Scientist: An arginine near the end of the target chain stands out, with both a binder helix and a loop against it. The target is a chemotaxis methyl-accepting receptor HlyB-like 4HB MCP domain-containing protein from an Acidobacteriota bacterium.

Target sequence: MMIIASVETYAQKKRPTTTKRRPAATAPAVVDMRPEASQVSEQITIFTKFLYVYGKIVNGLEFAEDQAKRGQVTPEIVAQNRKSKEALVANINGLRVGIEKIVQEFKSNPRMQVQYLKLSYASEAAANAEQLASASRYDEAGQAMVTAIQRMAETMLSMRLM

Starting minibinder: DGLKEAWEKVEEILKEMFELIEELQESGGPISKEDKKRVKKVWEKFKKALEELRKELKKEIEEEE

Colleague: That is the target's Arg160, at one end of a helical face running past Met156 and Thr48 to Tyr52. The binder lays two helices along it. Every structure and binding outcome here is predicted, and none is measured.

Scientist: What comes of p.Leu14Tyr, p.Gln25Ala, p.Leu50Ile and p.Leu57Gln in the binder?

Colleague: The variant severely underperforms the starting design in silico, with no reliable placement. Leu14 originally meets the target's Ile44 and Met156, and Gln25 hydrogen-bonds to target backbone. Crowding the first site or emptying the second could hurt, but the cause is unresolved.

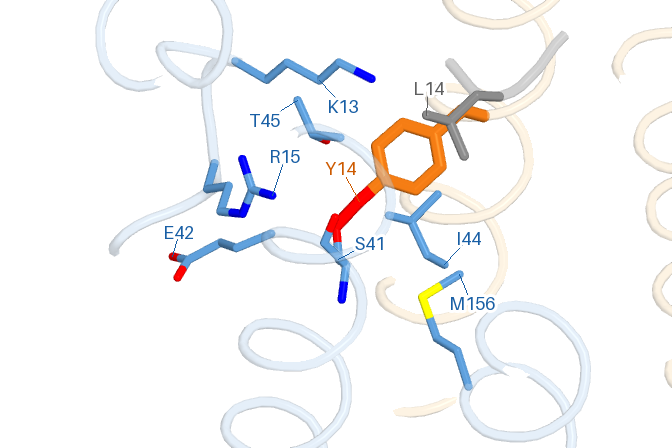
Position 14 under p.Leu14Tyr, near the target's Ile44 and Met156, with the old side chain gray, the new orange and target residues blue. Only one of the repeated predictions is pictured each time, with dashes for its possible hydrogen bonds; some don't hold up in repeat predictions, and the text doesn't count them.

Scientist: And p.Glu22Tyr, p.Leu50Phe and p.Arg54Val?

Colleague: It also underperforms badly in silico and cannot be docked convincingly. The binder's Leu50 and Arg54 both rest against the target's Val146, so reshaping them together may spoil that fit.

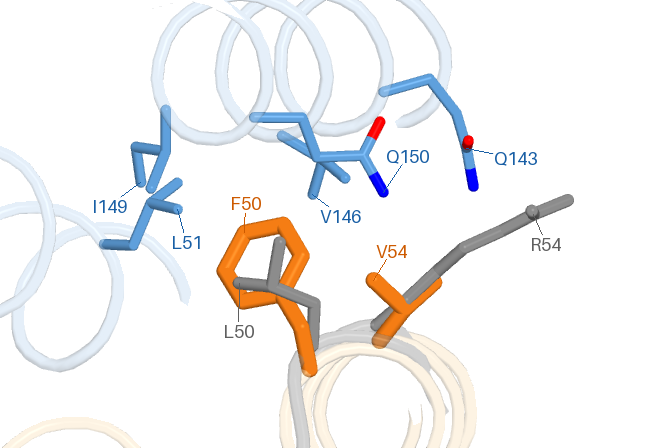
The sites of p.Leu50Phe and p.Arg54Val, by the target's Gln143, Val146 and Ile149.

Scientist: How about p.Ile21Val, p.Gln25Met and p.Glu63Asn?

Colleague: This outperforms the start in silico, and all three carry forward as the current lead. Met25 trades glutamine's hydrogen bonds for nonpolar contact with the target's Met33 and Met159, while staying against Arg34 and Arg160. Val21 loosens its contacts, and Asn63 remains peripheral. Methionine plausibly suits that greasy patch, though its contribution isn't isolated.

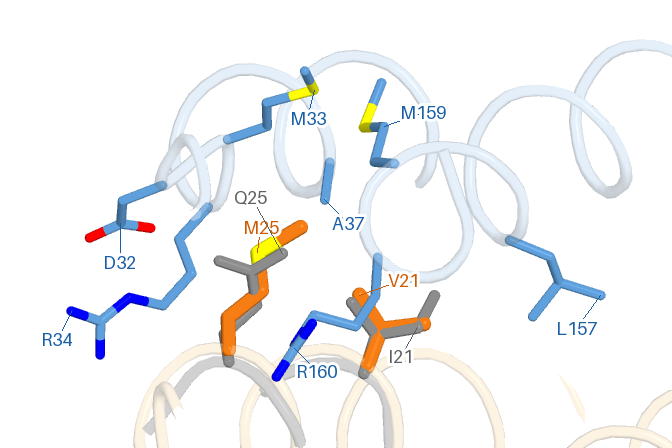
The substitutions p.Gln25Met and p.Ile21Val, near the target's Met33, Leu157 and Met159.

Scientist: What does p.Leu53Phe do alone?

Colleague: It outperforms the current lead in silico and is kept. Leucine only grazes the target's Leu51, whereas phenylalanine reaches both Leu51 and Thr48. The ring probably fills spare room at the interface.

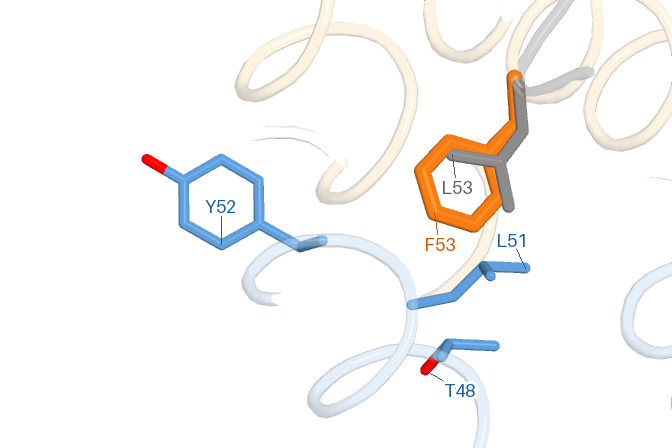
The substitution p.Leu53Phe, facing the target's Thr48, Leu51 and Tyr52.

Scientist: Suppose we add p.Val21Ile, p.Glu60Asp and p.Glu62Tyr.

Colleague: In silico, that underperforms by a wide margin. Ile21 regains contact with the target's Met156 and Leu157, and Tyr62 removes a negative charge near its Asp139. However, the shorter Asp60 keeps only its salt bridge to the target's Lys56 and its contact with Gly55, and the binder's Asp1 and Leu3 lose that lysine. These shifts don't clearly explain so large a drop.

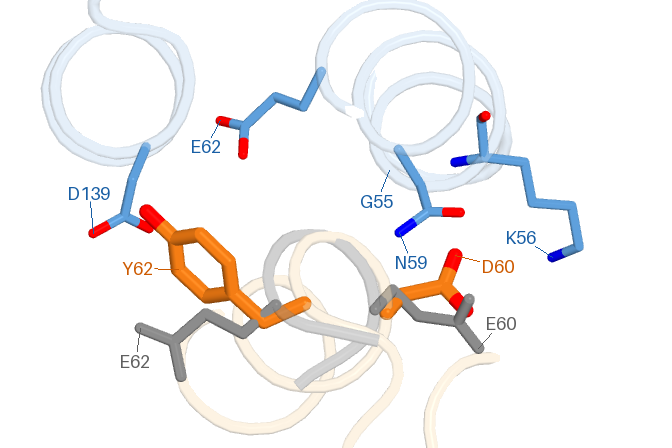
The substitutions p.Glu60Asp and p.Glu62Tyr, near the target's Lys56 and Asp139.

Scientist: And p.Glu11Phe, p.Met17Asn, p.Phe18Leu and p.Glu62Val?

Colleague: The variant heavily underperforms in silico, and the binder shifts position. Asn17 gives up methionine's hold on the target's Met156 and Leu157, while Leu18 loses Ala37, Ser38 and Ser41. Phe11 exchanges a hydrogen bond for nonpolar contact, and Val62 stays clear of the target. Thinning the hydrophobic core is a likely cost.

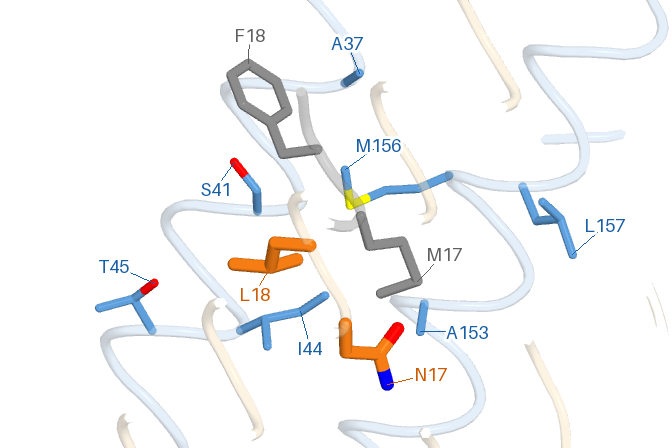
The substitutions p.Phe18Leu and p.Met17Asn, near the target's Ala37, Met156 and Leu157.

Scientist: What about reversing a charge with p.Lys4Glu?

Colleague: It matches the current lead in silico and isn't retained. Either side chain lies against the target's Tyr52, suggesting that charge matters little there.

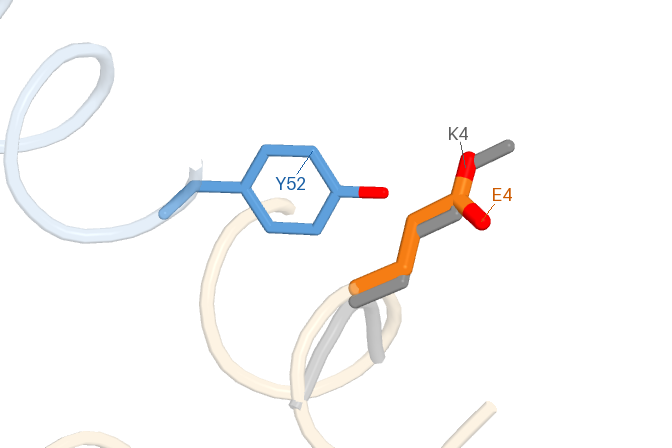
The substitution p.Lys4Glu, beside the target's Tyr52.

Scientist: Then p.Phe18Trp, p.Val39Thr and p.Glu60Pro?

Colleague: They underperform drastically in silico, leaving no trustworthy arrangement. Tryptophan may overfill phenylalanine's space by the target's Ala37 and Ser41, threonine brings polarity to its Leu161, and proline could disrupt the binder's second helix.

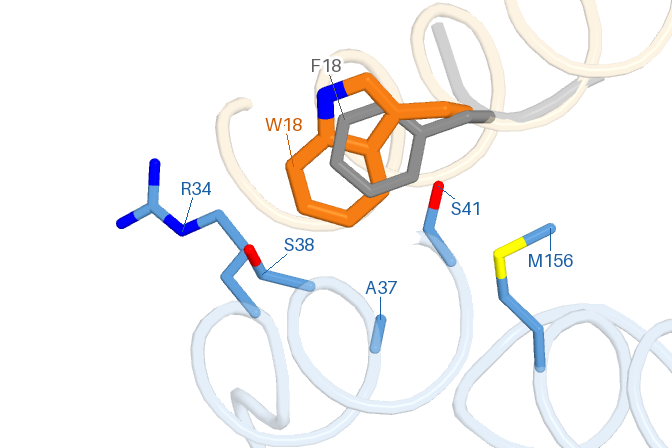
The site of p.Phe18Trp, among the target's Ala37, Ser38, Ser41 and Met156.

Scientist: How do p.Phe18Leu, p.Ile31Ser, p.Arg54Tyr and p.Ile61Met fare?

Colleague: Together they underperform in silico. Met61 extends to the target's Tyr54 and Gly55, but Leu18 keeps only Ala37. Binder Tyr54 replaces a salt bridge to the target's Asp139 with hydrogen bonds, and Ser31 swaps nonpolar contact with Arg160 for a bond to its backbone. The gains apparently don't cover the losses.

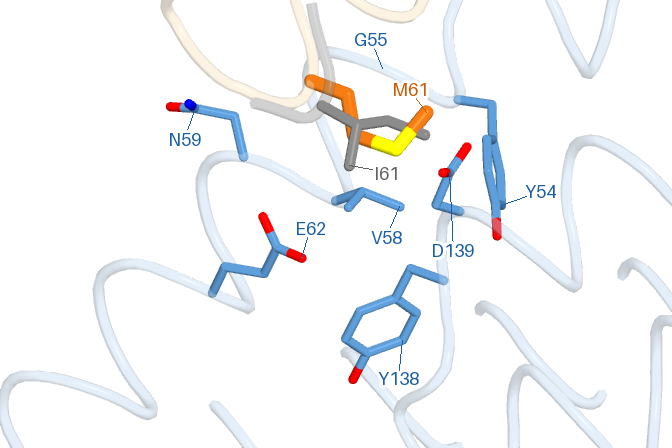
The substitution p.Ile61Met, near the target's Tyr54, Gly55, Val58 and Asp139.

Scientist: What happens with p.Leu3Phe, p.Trp7Met, p.Leu14Asn and p.Glu60Ala?

Colleague: The set outperforms in silico, and all four enter the current lead. Asn14 keeps leucine's contact with the target's Ile44 and adds hydrogen bonds to Ser41 and Thr45, whose hydroxyls suit an amide. Phe3 and Met7 keep their predecessors' partners around the target's Tyr52. Ala60 stays against its Gly55 but surrenders the Lys56 salt bridge. The new hydrogen bonds may help, but the credit can't be divided.

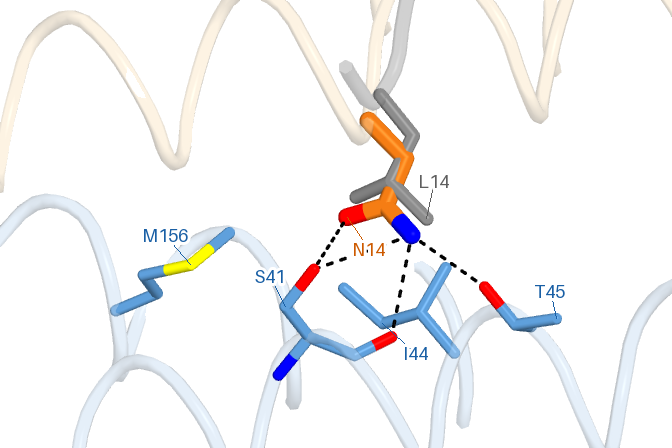
The substitution p.Leu14Asn, near the target's Ser41, Ile44 and Thr45.

Scientist: And p.Met17Arg, p.Gly29Asn, p.Lys58Asp and p.Ala60Leu?

Colleague: That combination sharply underperforms in silico, with no dependable complex. Arginine would push a charge into methionine's place among the target's Ala153, Met156 and Leu157. Leu60 might also crowd the target's Gly55, and Asp58 could repel its Asp139.

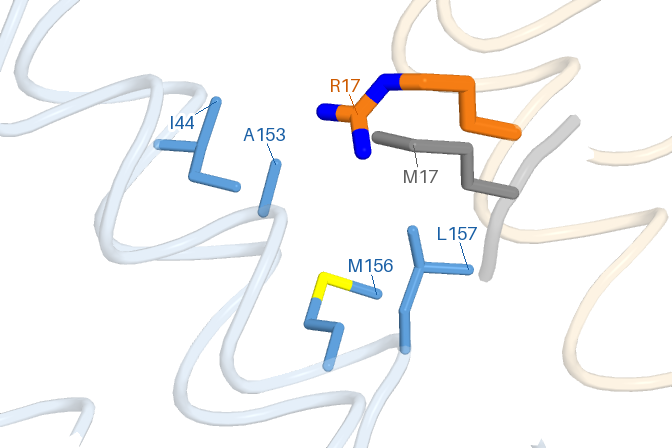
The site of p.Met17Arg, by the target's Ala153, Met156 and Leu157.

Scientist: What of p.Asn14Phe, p.Met25Arg and p.Phe46Leu?

Colleague: In silico, it greatly underperforms. Phe14 reaches the target's Met156 but forfeits asparagine's hydrogen bonds. Arg25 retains only the target's Met33, perhaps repelled by Arg34 and Arg160. Leu46 loses the target's Ile149 and scarcely reaches Ala153, so several anchors weaken together.

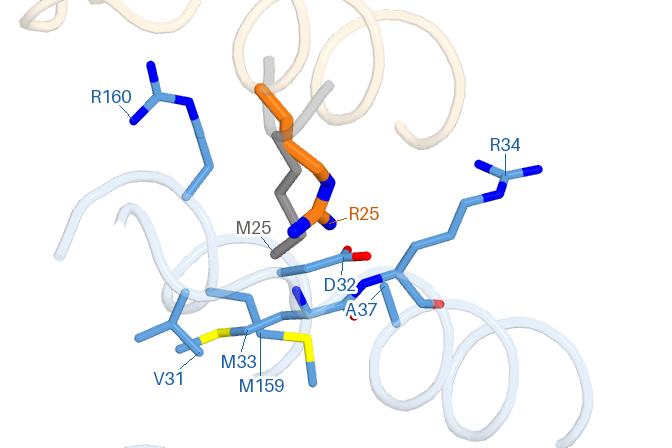
The substitution p.Met25Arg, near the target's Met33, Arg34, Met159 and Arg160.

Scientist: How about p.Glu11Leu, p.Gly29Lys and p.Asn63Gly?

Colleague: It ties in silico, so the current lead stays. Leu11 loses a hydrogen bond to the target's Thr45 but adds contact with Lys49, possibly an even trade. Lys29 preserves the bond to the target's Arg160, which uses the binder's backbone, and Gly63 remains marginal.

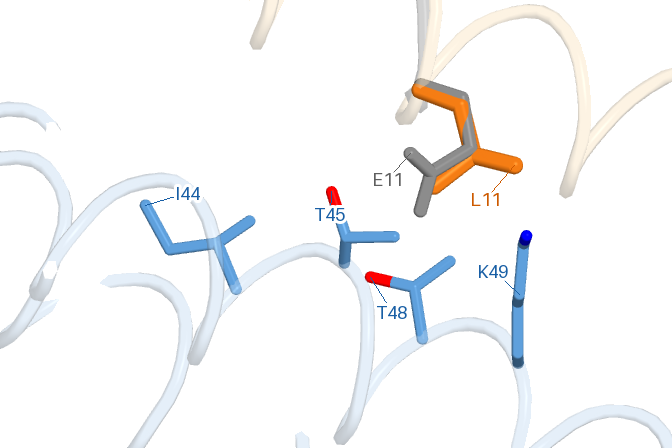
The substitution p.Glu11Leu, near the target's Thr45, Thr48 and Lys49.

Scientist: And p.Leu24Gly, p.Leu57Thr and p.Glu64Asp?

Colleague: Performance in silico is about level. Gly24 nearly lets go of the target's Arg160, but the binder's Leu20 backbone and Asp35 engage it instead, perhaps compensating. Thr57 keeps the target's Leu51 while losing Gly142, and position 64 makes no lasting contact either way.

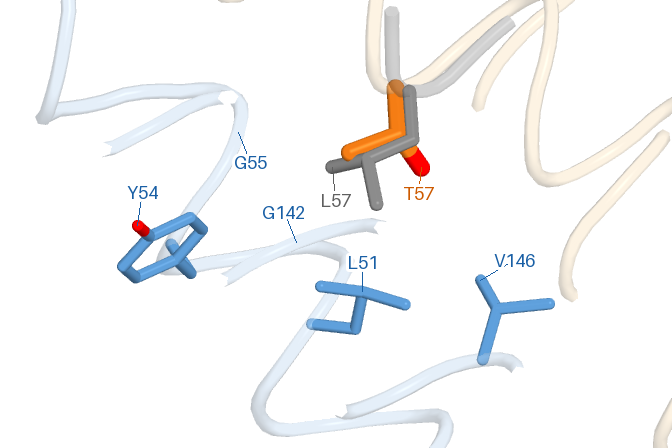
The substitution p.Leu57Thr, near the target's Leu51 and Gly142.

Scientist: What follows from p.Glu11Asp, p.Asn14Arg, p.Phe18Val and p.Glu62Lys?

Colleague: The variant holds even in silico. Asp11 still bonds to the target's Thr45, and Arg14 to Ser41 and Thr45. Val18 retains the target's Ala37, Ser41 and Met156, so a ring isn't essential there. Lys62 removes the like-charge pairing with its Asp139, without net benefit in this company.

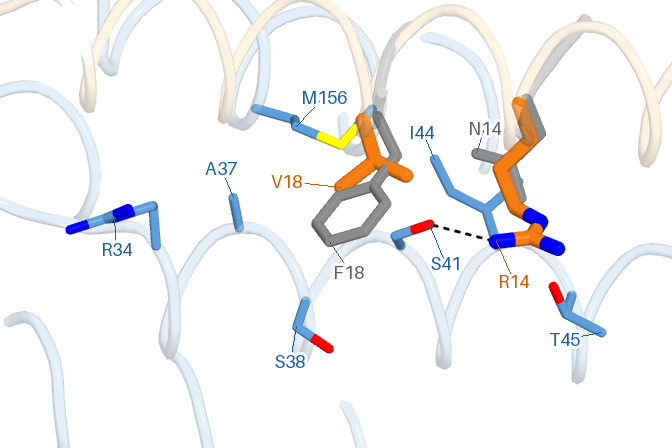
The substitutions p.Asn14Arg and p.Phe18Val, near the target's Ala37, Ser41, Thr45 and Met156.

Scientist: And p.Lys4Leu, p.Met7Arg and p.Glu26Ala?

Colleague: Little changes in silico. Leu4 and Arg7 both stay against the target's Tyr52. Arg7 brings positive charge near its Lys49, possibly offset by a new salt bridge from the binder's Glu11 to that lysine. Position 26 only brushes the target either way.

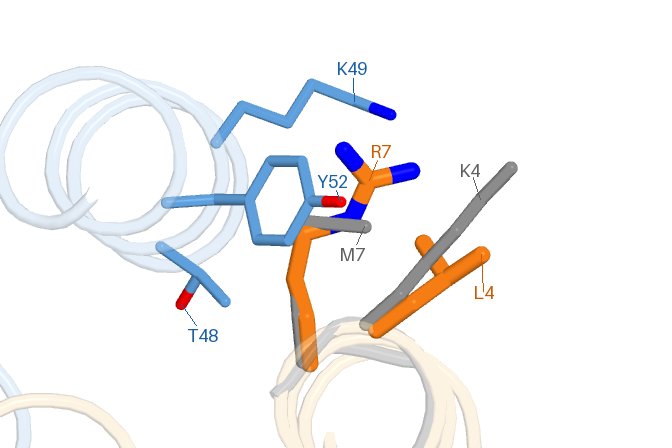
The substitutions p.Met7Arg and p.Lys4Leu, near the target's Thr48, Lys49 and Tyr52.

Scientist: What about p.Phe3Met, p.Leu24Tyr and p.Leu50Trp?

Colleague: These underperform steeply in silico. Met3 loses the target's Gly55 and Lys56, and Trp50 loses Gln150 despite its bulk. Tyr24 reaches the target's Val30 and Met162, while the binder's Gly29 and Ile31 release Arg160. The larger rings may unseat the surrounding contacts.

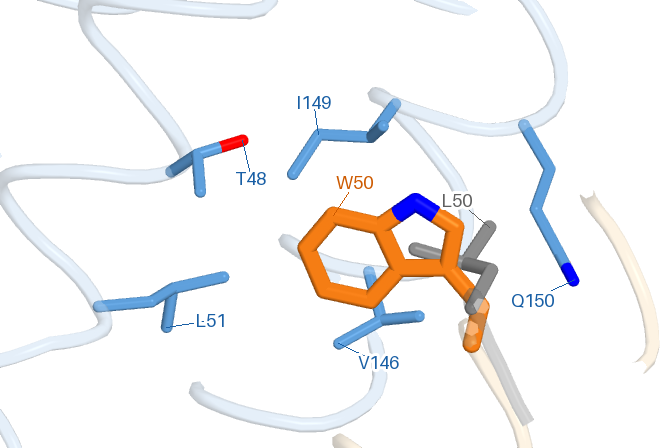
The substitution p.Leu50Trp, near the target's Val146, Ile149 and Gln150.

Scientist: Which design comes out best?

Colleague: The current lead, combining p.Leu3Phe, p.Trp7Met, p.Leu14Asn, p.Ile21Val, p.Gln25Met, p.Leu53Phe, p.Glu60Ala and p.Glu63Asn. It far outperforms the start in silico, with a confidently predicted interface.

Its sequence: DGFKEAMEKVEEINKEMFELVEELMESGGPISKEDKKRVKKVWEKFKKALEEFRKELKKAIENEE

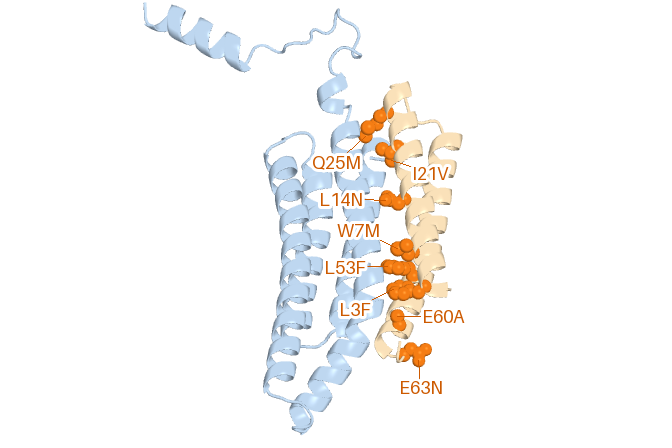
The final complex, with the target pale blue, the binder pale orange and substituted side chains as orange spheres.

Scientist: So what does this target want?

Colleague: The predictions favor hydrophobic binder side chains along the face: methionine at 17 against the target's Met156 and Leu157, methionine at 25 between its Met33 and Met159, and phenylalanine at 46 and leucine at 50 over its Ile149. Phenylalanine at 53, against the target's Thr48 and Leu51, is the one gain shown in isolation. They also favor a hydrogen-bonding side chain at 14 for the target's Ser41 and Thr45, nonpolar cover at 3 beside its Tyr52, and backbone bonds to its Arg160. Binder positions 4 and 63 look permissive.

Aromatic rings at 14 or 50, polar or charged residues at 17, arginine at 25 and proline at 60 seem best avoided, though each appears only alongside other substitutions.